Interviewer: The target is a transporter from Pseudomonadota, with this sequence: MFRFTAQQAGLLAALSFAASAAFAAGDEAIATDRPDFVESSNVVGRSRIQVETSALLERDGSGSGGARSRVLSMPTLLRIGAGDAFELRVETDGRGIAHARDASGQRSTQAAWNDTAVGLKWHAADGGGVAPSVGVLLHADLASGSQAVRGQGVRPSLRVVGEWEFDGGYSLGVMPGVGVERNEDGRRYRYGILGLVVGKELGENLRGFAELALPKIARVRDGGTEATLDVGVAWLLSDSVQLDTMLARGLNRRTPDLAWTIGLSFKY

The starting nanobody, numbered sequentially along its chain, is: QLQLVESGGGLVQAGGSMRLSCAASYNFSSYLVGWHRQAPGKQRELVAKILSDNIDYADSVKGRFTISRDNTKNTVYLQMNSLKVEDTAVYYCAAMNIKTGITYWGQGTQVTVSS

The two are predicted to dock like this:
């Protein structure tokens, strides 16, 4: 008991030191979580608010007989600094418009409001030496959207991200995670999450990246695995504004064939 | 990973001067670099920061401390003049990549100002 207590005290002191932000609010440039799937390891900072909004077009033409669909949505993430080490998060895909053409050539259009998720992000460790910068994200998807697209119940997820930087402007991000979903029958199941991203500074205000994203790793009976290969670029238009774009290619039939996003982010 | 090594600390009499250095393991000219200090029993505080041409100081050190950067040596300096006993602290260098938000810390260097 007492030896464990001393180790816990030492660990808590180290985590508290590592969790301290280096700089006060308003003294850093915008760093976004979008457009890549791998989240950043850092929070937006005390008394800061950041909005990351976008347009997303997803296309799926994997059906035999020429069936296809397109979905347009507006993914938006609100990030609110809660002290130096924590951040509150609200996100949604916003308004969605789906256009579908079935195998017979019949067309349909459906519009809906997507679910909202709420979350907490913790900057758990600063990077240094061989150690990554570490962030932890806890999210809950809520059944708040239109009936046509809403999920069932509260669907929690946990993600841990490690980020490394190297000479020459290269970076690596690795994000394992786990979540709980419900199948069509309302039964709960667990799924895995994995993201791997390599980044490169391409200029003073420009960065690019390539990414493997697995937002869902599940058994076939639970809907199977979803996977994409992503490439994108981000431009810093100012210390507080970023423009970005990403193209994603689905790696299996459970994943939309192509997705394209263009986004704009603001830090206040 | 970026590594930061502080140097230049030590013992100095009040009214004296001292120059701290923060050397980086590779080019960090695009980073936001700051000097922080932590006195015994007190919270760590930002003393000075530099990003490109933008420099800012804590009120307690304005006019006495000067931060500067030498990109040819991958080094950021803190020139401390008119030192007071209250400036006694461990001084830490921190560098934040403004594109990713990743922040790196040095191990710190002790500055002791004697009366």
């Amino acid at each position: 008991m007492f030896r464990f207590t001393a180790q816990q005290a030492g660990l808590l002191a180290a985590l508290s030191f590592a969790a301290s932000a280096a700089f006060a609010a308003g003294d850093e440039a915008i760093a976004t979580d979008r457009p890549d799937f791998v989240e950043s390891s850092n929070v937006v900072g005390r008394s800061r608010i950041q909005v990351e909004t976008s347009a997303l077009l997803e296309r799926d033409g994997s059906g035999s007989g020429g069936a296809r669909s397109r979905v347009l949505s507006m993914p938006t993430l609100l990030r609110i600094g809660a002290g130096d080490a924590f951040e509150l998060r609200v996100e949604t895909d916003g308004r969605g418009i789906a256009h579908a053409r079935d195998a017979s050539g019949q067309r349909s259009t459906q519009a809906a409001w997507n679910d909202t998720a709420v979350g907490l992000k913790w900057h758990a460790a600063d990077g240094g030496g061989v150690a990554p910068s570490v962030g932890v994200l806890l999210h809950a998807d809520l059944a708040s959207g239109s009936q046509a697209v809403r999920g069932q119940g509260v669907r929690p997820s946990l993600r841990v991200v490690g980020e490394w930087e190297f000479d020459g402007g290269y970076s690596l991000g690795v994000m394992p995670g786990v979540g709980v979903e419900r199948n069509e029958d309302g039964r709960r199941y667990r799924y895995g999450i994995l993201g791997l991203v390599v980044g490169k500074e391409l200029g003073e205000n420009l960065r690019g990246f390539a990414e493997l994203a697995l937002p869902k790793i599940a058994r076939v009976r639970d809907g199977g695995t979803e996977a994409t290969l992503d490439v994108g670029v981000a431009w810093l238009l100012s210390d507080s504004v970023q423009l970005d774009t990403m193209l994603a290619r689905g790696l299996n039939r459970r994943t939309p064939d192509l997705a394209w996003t263009i986004g704009l982010s603001f830090k206040y | 990973q970026l590594q930061l090594v502080e140097s230049g600390g030590g013992l100095v009499q009040a009214g004296g001067s001292m120059r701290l250095s923060c050397a980086a393991s590779y080019n960090f000219s695009s980073y936001l670099v700051g000097w922080h200090r932590q006195a015994p029993g007190k919270q760590r505080e930002l003393v000075a920061k530099i990003l490109s041409d933008n420099i800012d100081y804590a009120d307690s050190v304005k006019g006495r401390f000067t931060i500067s950067r030498d990109n040819t040596k991958n080094t950021v300096y803190l020139q401390m003049n008119s030192l007071k006993v209250e400036d006694t602290a461990v001084y830490y260098c921190a560098a934040m990549n403004i594109k990713t938000g990743i922040t790196y810390w040095g191990q710190g260097t002790q500055v002791t100002v004697s009366s």

Designer: All structures and outcomes here are computed predictions, so experiments might show something different.

Interviewer: Does the binder's I102Y variant hold on to the target more tightly?

Designer: Seemingly not; its predicted grip loosens. I102, in CDR3, rests against target S133, E163 and E165. With tyrosine there, the binder cannot be placed reliably, so I can only infer that the ring suits this spot poorly. The starting design remains the incumbent.

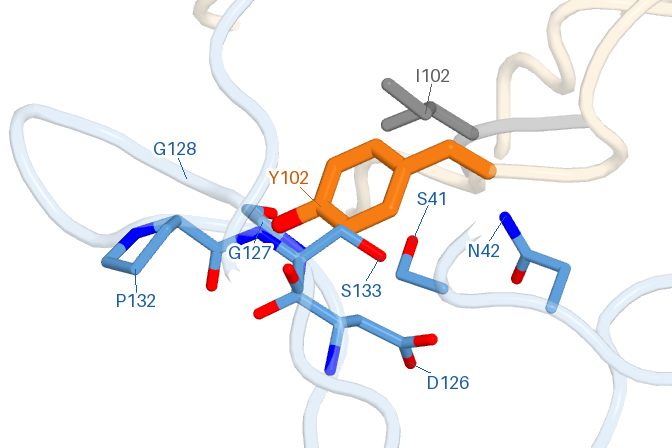
I102Y is overlaid on the earlier pose, with the old side chain gray, the new one orange, and target residues including N42, D126 and S133 blue. In every panel, a dashed line is a polar contact in that particular model; a bond that most other predictions lack is treated as absent in the text.

Interviewer: Is Y26R/L51H a gain-of-affinity pair?

Designer: Yes, predicted affinity improves, and both swaps carry forward. In CDR1, Y26 lies against target F166 and D167 and hydrogen-bonds to the E165 backbone; arginine instead forms salt bridges with E165 and D167. In CDR2, L51 has no stable contact, while histidine grazes target N205 and D239. The whole binder also shifts, so this trial cannot credit either swap alone.

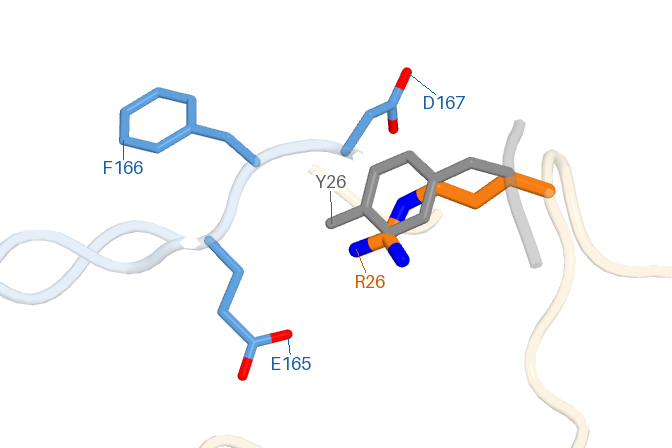
Y26R is shown beside target E165, F166 and D167.

Interviewer: Should K49L/I102V be avoided?

Designer: Yes, predicted binding drops sharply, and the incumbent stays. K49, in CDR2, only brushes target E28 and D239, while I102 sits against target E163 and E165. The variant has no dependable placement. Losing a positive charge near acidic residues could matter, as could shortening the isoleucine.

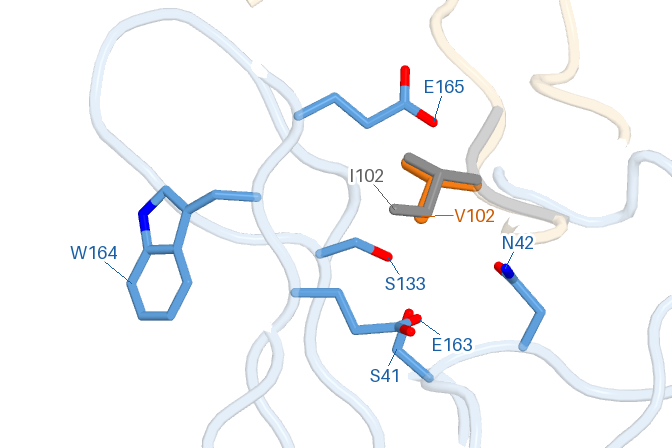
I102V is overlaid on the earlier pose near target S133, E163 and E165.

Interviewer: What happens to affinity when S52F/I98W is introduced?

Designer: Computed affinity rises, making this the incumbent. In CDR2, position 52 trades a hydrogen bond to target E204 for packing against it. In CDR3, I98 touches target A29 and L236, whereas tryptophan spreads across N205, L206, R207 and L236. That broader coverage plausibly helps, though the swaps are not tested separately.

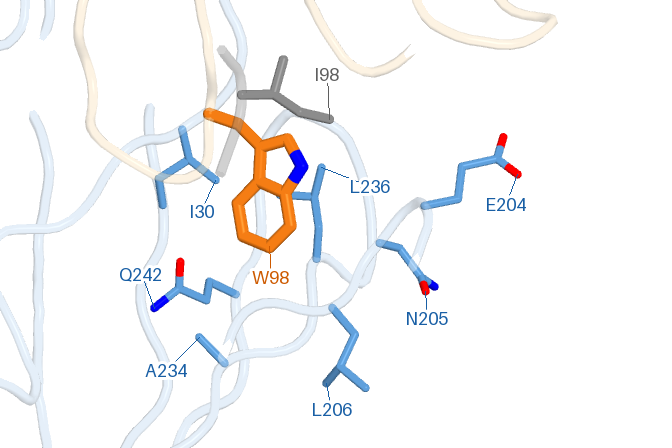
I98W is shown with target N205, L206 and L236.

Interviewer: Would I102P tighten or loosen the grip?

Designer: Loosen it greatly, by prediction, so I102 stays. Its packing against target S133, E163 and E165 gives way to an uncertain binding arrangement. Proline restricts the backbone and lacks an amide hydrogen, which may distort CDR3.

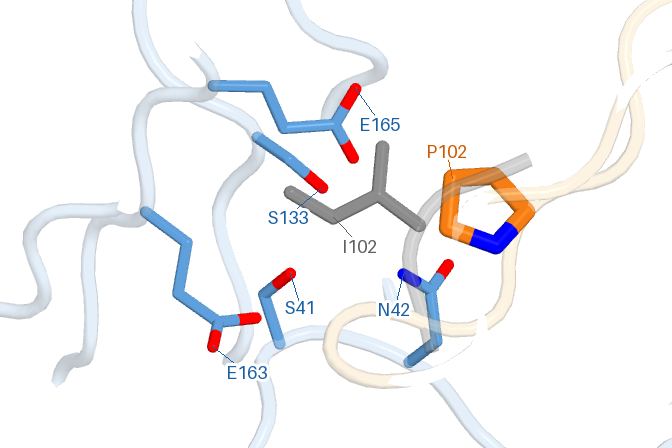
I102P is shown with target S133, E163 and E165.

Interviewer: Does the I102F variant hold on more tightly?

Designer: Seemingly not; its modelled grip is far looser, and the incumbent stands. No trustworthy arrangement replaces the isoleucine's contacts. Phenylalanine is hydrophobic too, so alongside tyrosine and proline it suggests that shape matters here, beyond greasiness.

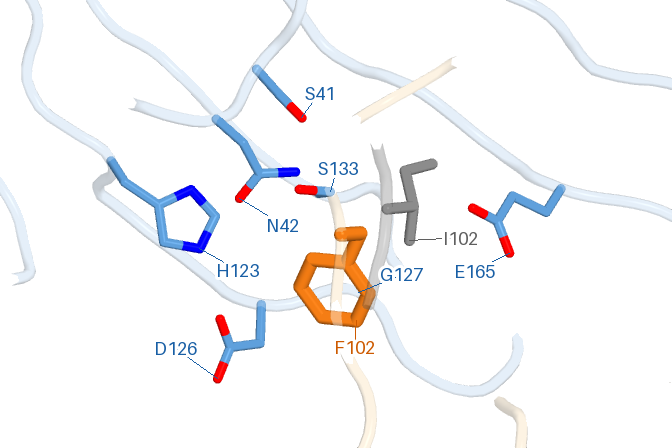
I102F is shown with target N42, S133 and E165.

Interviewer: Is N97K a gain-of-affinity swap?

Designer: No, it greatly reduces predicted affinity, so N97 stays. This CDR3 asparagine nestles against target E165 and hydrogen-bonds to it. Lysine might seem a natural partner for glutamate, but the variant cannot be positioned with confidence. Perhaps the site needs a short polar group.

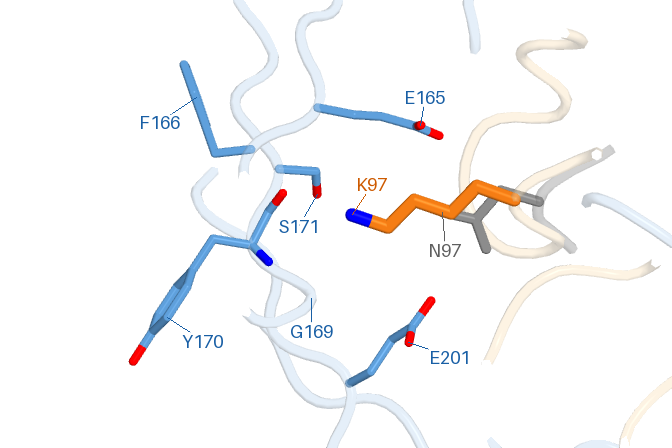
N97K is shown with target E165, S171 and E201.

Interviewer: Should R26Y be avoided?

Designer: No, it boosts predicted binding, and tyrosine returns to the incumbent. Arginine's salt bridges with target E165 and D167 give way to a ring lying against F166 and D167, while binder S29 gains a hydrogen bond to target E204. Aromatic packing apparently outweighs charge pairing here. This hints that L51H drove the earlier paired gain, although the surrounding sequence has since changed.

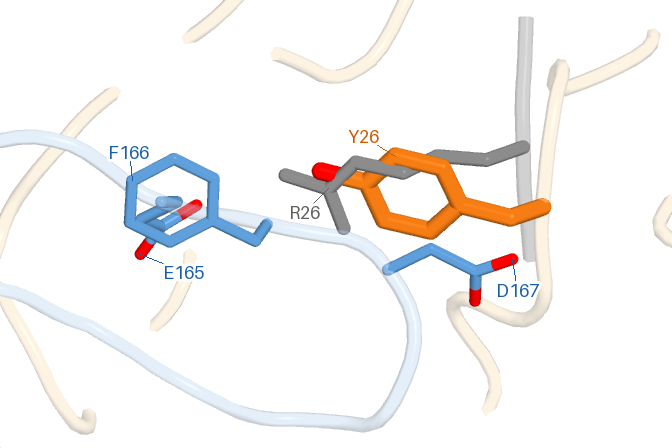
R26Y is shown beside target E165, F166 and D167.

Interviewer: What happens to affinity with H51I?

Designer: Predicted affinity falls, so H51 is kept. In the incumbent, histidine both touches and hydrogen-bonds to target D239. Isoleucine only skims target A29, L236 and D239, and its side chain cannot form that bond. This probably contributes, though contacts also rearrange elsewhere.

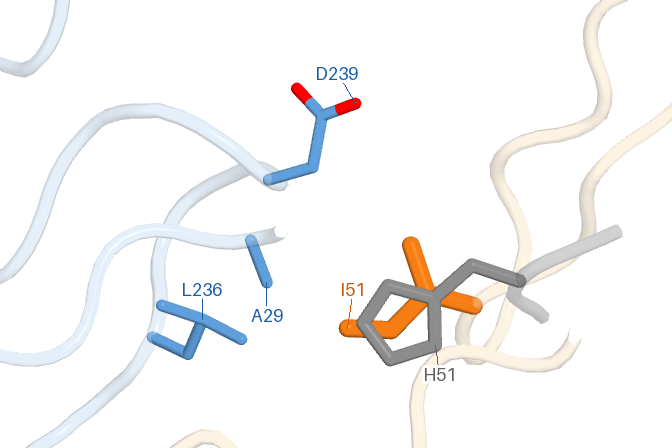
H51I is shown with target A29, L236 and D239.

Interviewer: Would Y31W/L32G tighten or loosen the grip?

Designer: Loosen it considerably, the predictions say, and neither CDR1 swap is kept. Y31 hydrogen-bonds to target E165, whereas tryptophan merely leans on it. L32 covers target D27, E28 and A29, whereas glycine makes no lasting contact. Either loss could be responsible, and glycine may also make the loop floppier.

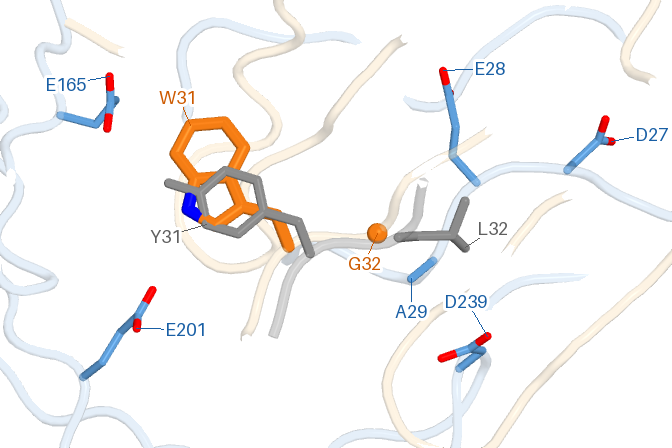
Y31W and L32G are shown with target D27, E28, A29 and E165.

Interviewer: Does the Y26N/G101Y variant hold on more tightly?

Designer: Seemingly not; its computed grip is much weaker, leaving the incumbent in place. Y26 lies against target F166 and D167, and the backbone of G101, in CDR3, hydrogen-bonds to target N42. The variant's placement is too uncertain to read new contacts. Removing one ring may cost packing, while adding the other may crowd a close backbone approach.

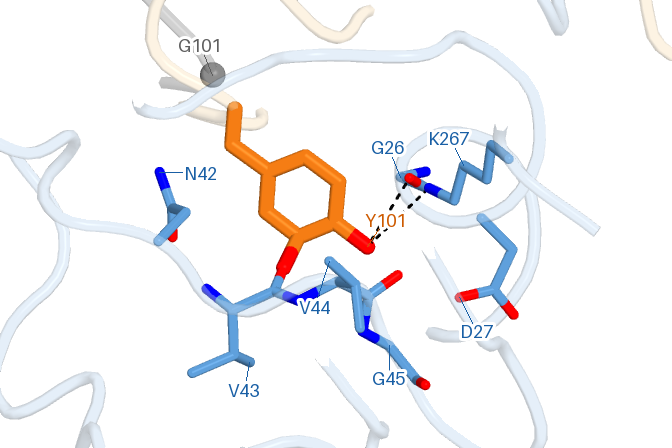
G101Y is shown with target D27, N42 and V43.

Interviewer: Is N97R a gain-of-affinity swap?

Designer: No, predicted affinity drops steeply, and asparagine stays. Its hydrogen bond to target E165 is replaced by salt bridges with E165 and E201, plus packing against G169. Those contacts look attractive and do not explain the result. Elsewhere, binder Q1 and S29 lose hydrogen bonds, so a long side chain here, arginine or lysine, may disturb the wider fit.

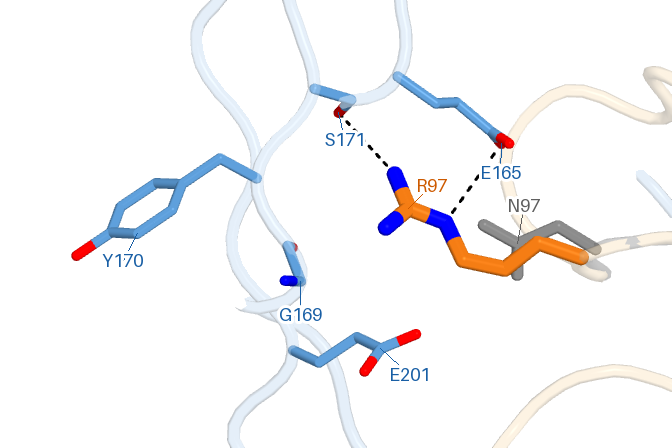
N97R is shown with target E165, G169 and E201.

Interviewer: Should F52G/K99R be avoided?

Designer: Not necessarily; it is predicted to be about neutral, and the incumbent is unchanged. Glycine gives up F52's packing against target E204 and N205. In CDR3, K99 touches target E201 and R207 and hydrogen-bonds to the E204 backbone. Arginine keeps these contacts, adding a salt bridge to E201 and a bond to the G203 backbone. A loss and a gain may be cancelling.

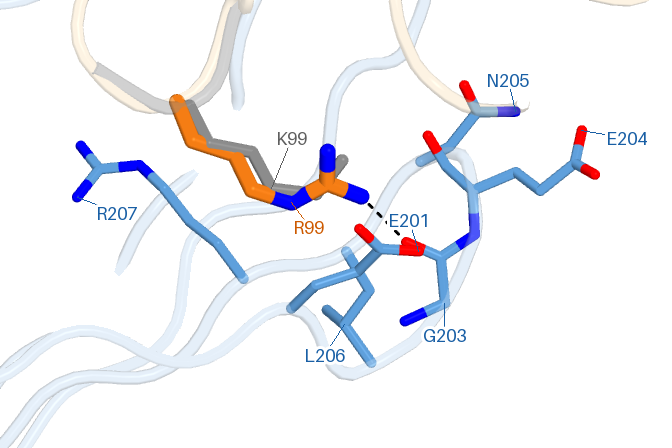
K99R is shown with target E201, G203, E204 and R207.

Interviewer: What happens to affinity with K99R alone?

Designer: Modelled affinity rises, and R99 joins the incumbent. Beyond lysine's contacts, it forms the salt bridge with target E201 and reaches the backbones of G203 and L206. Its broad guanidinium group can donate hydrogen bonds in several directions, which likely suits this turn of the target. Comparison with the previous trial also indicates that F52 is worth keeping over glycine.

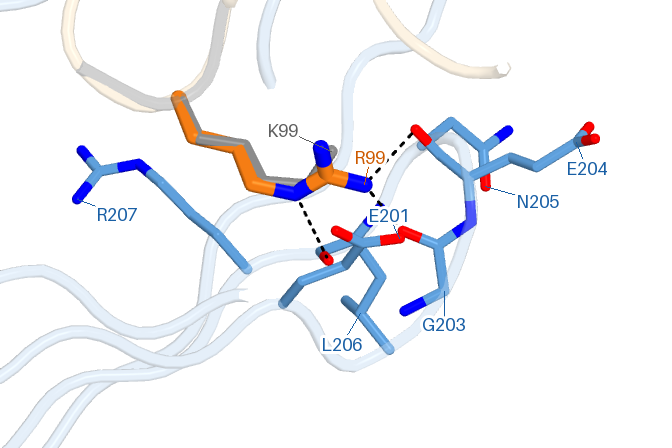
K99R is shown with target E201, G203, E204 and L206.

Interviewer: Would Y104K tighten or loosen the grip?

Designer: Likely neither; predicted binding is similar, so Y104 stays. This CDR3 tyrosine touches and hydrogen-bonds to target E165, while lysine bonds to the backbone of target G127 instead. Binder Q1 also changes partners, so the new contacts may roughly compensate for the old.

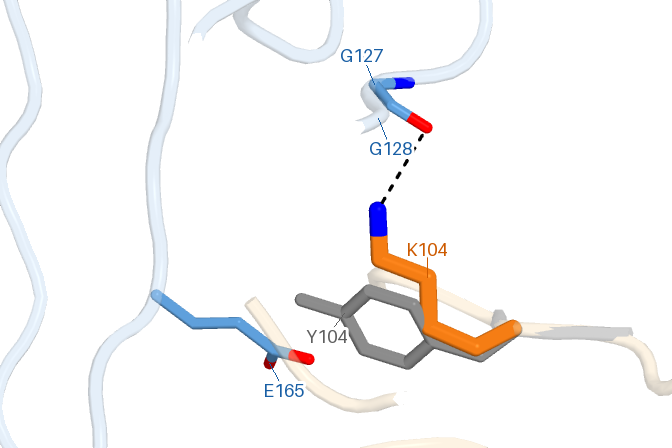
Y104K is shown with target G127, G128 and E165.

Interviewer: Does the Y26R/N97G variant hold on more tightly?

Designer: Seemingly not; its predicted grip loosens greatly, and both swaps are dropped. Arginine retains packing against target F166 and D167 and adds a salt bridge to D167. Glycine loses N97's hydrogen bond and scarcely reaches target E165. Earlier trials favor both Y26 and N97, so each swap may share in the loss.

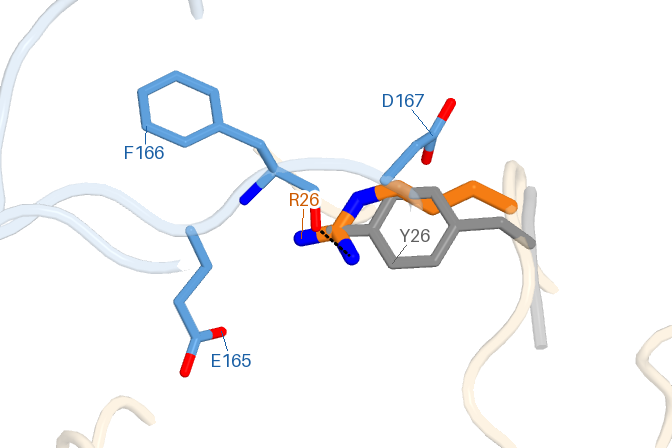
Y26R is shown next to target E165, F166 and D167.

Interviewer: Which design comes out best overall?

Designer: The one carrying L51H/S52F/I98W/K99R, which is predicted to bind far better than the start, with a confidently modelled interface. Its sequence is: QLQLVESGGGLVQAGGSMRLSCAASYNFSSYLVGWHRQAPGKQRELVAKIHFDNIDYADSVKGRFTISRDNTKNTVYLQMNSLKVEDTAVYYCAAMNWRTGITYWGQGTQVTVSS

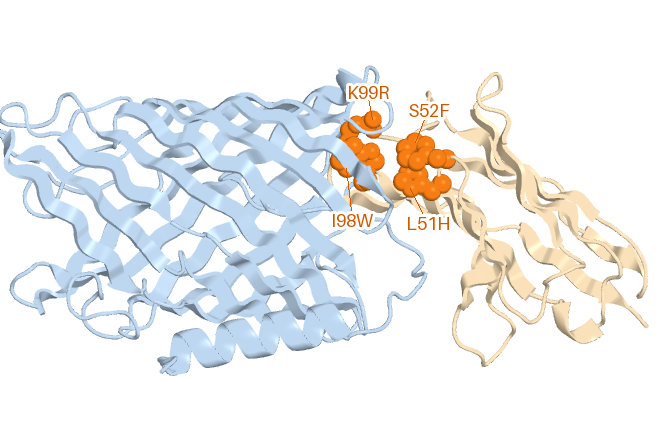
The final complex shows the target in pale blue and the binder in pale orange, with side chains that differ from the start as orange spheres.

Interviewer: What does this target want from a binder?

Designer: The predictions favor well-fitted hydrogen bonds and packing on a largely acidic surface. Target E165 is the hub, bonded by binder Y31, N97, T100 and Y104, although position 104 tolerates lysine. Nearby, the binder does best with short, polar asparagine at 97 and isoleucine at 102, while G101 offers its backbone to target N42.

Along target E201 to R207, the favored binder has arginine at 99 for a salt bridge and backbone hydrogen bonds, with aromatic rings at 52 and 98, though W98's own contribution is not isolated. Binder Y26 supplies a ring against target F166, H51 a polar partner for target D239, and L32 packing along target D27 to A29.

The predictions argue against rings or proline at binder position 102, long positive side chains at 97, and isoleucine at 51. They also disfavor the pairs that alter Y31 and L32, or Y26 and G101. Positive charge alone is a poor guide on this acidic target: arginine improves predicted binding at 99, yet loses to tyrosine at 26 and asparagine at 97, despite forming salt bridges at each.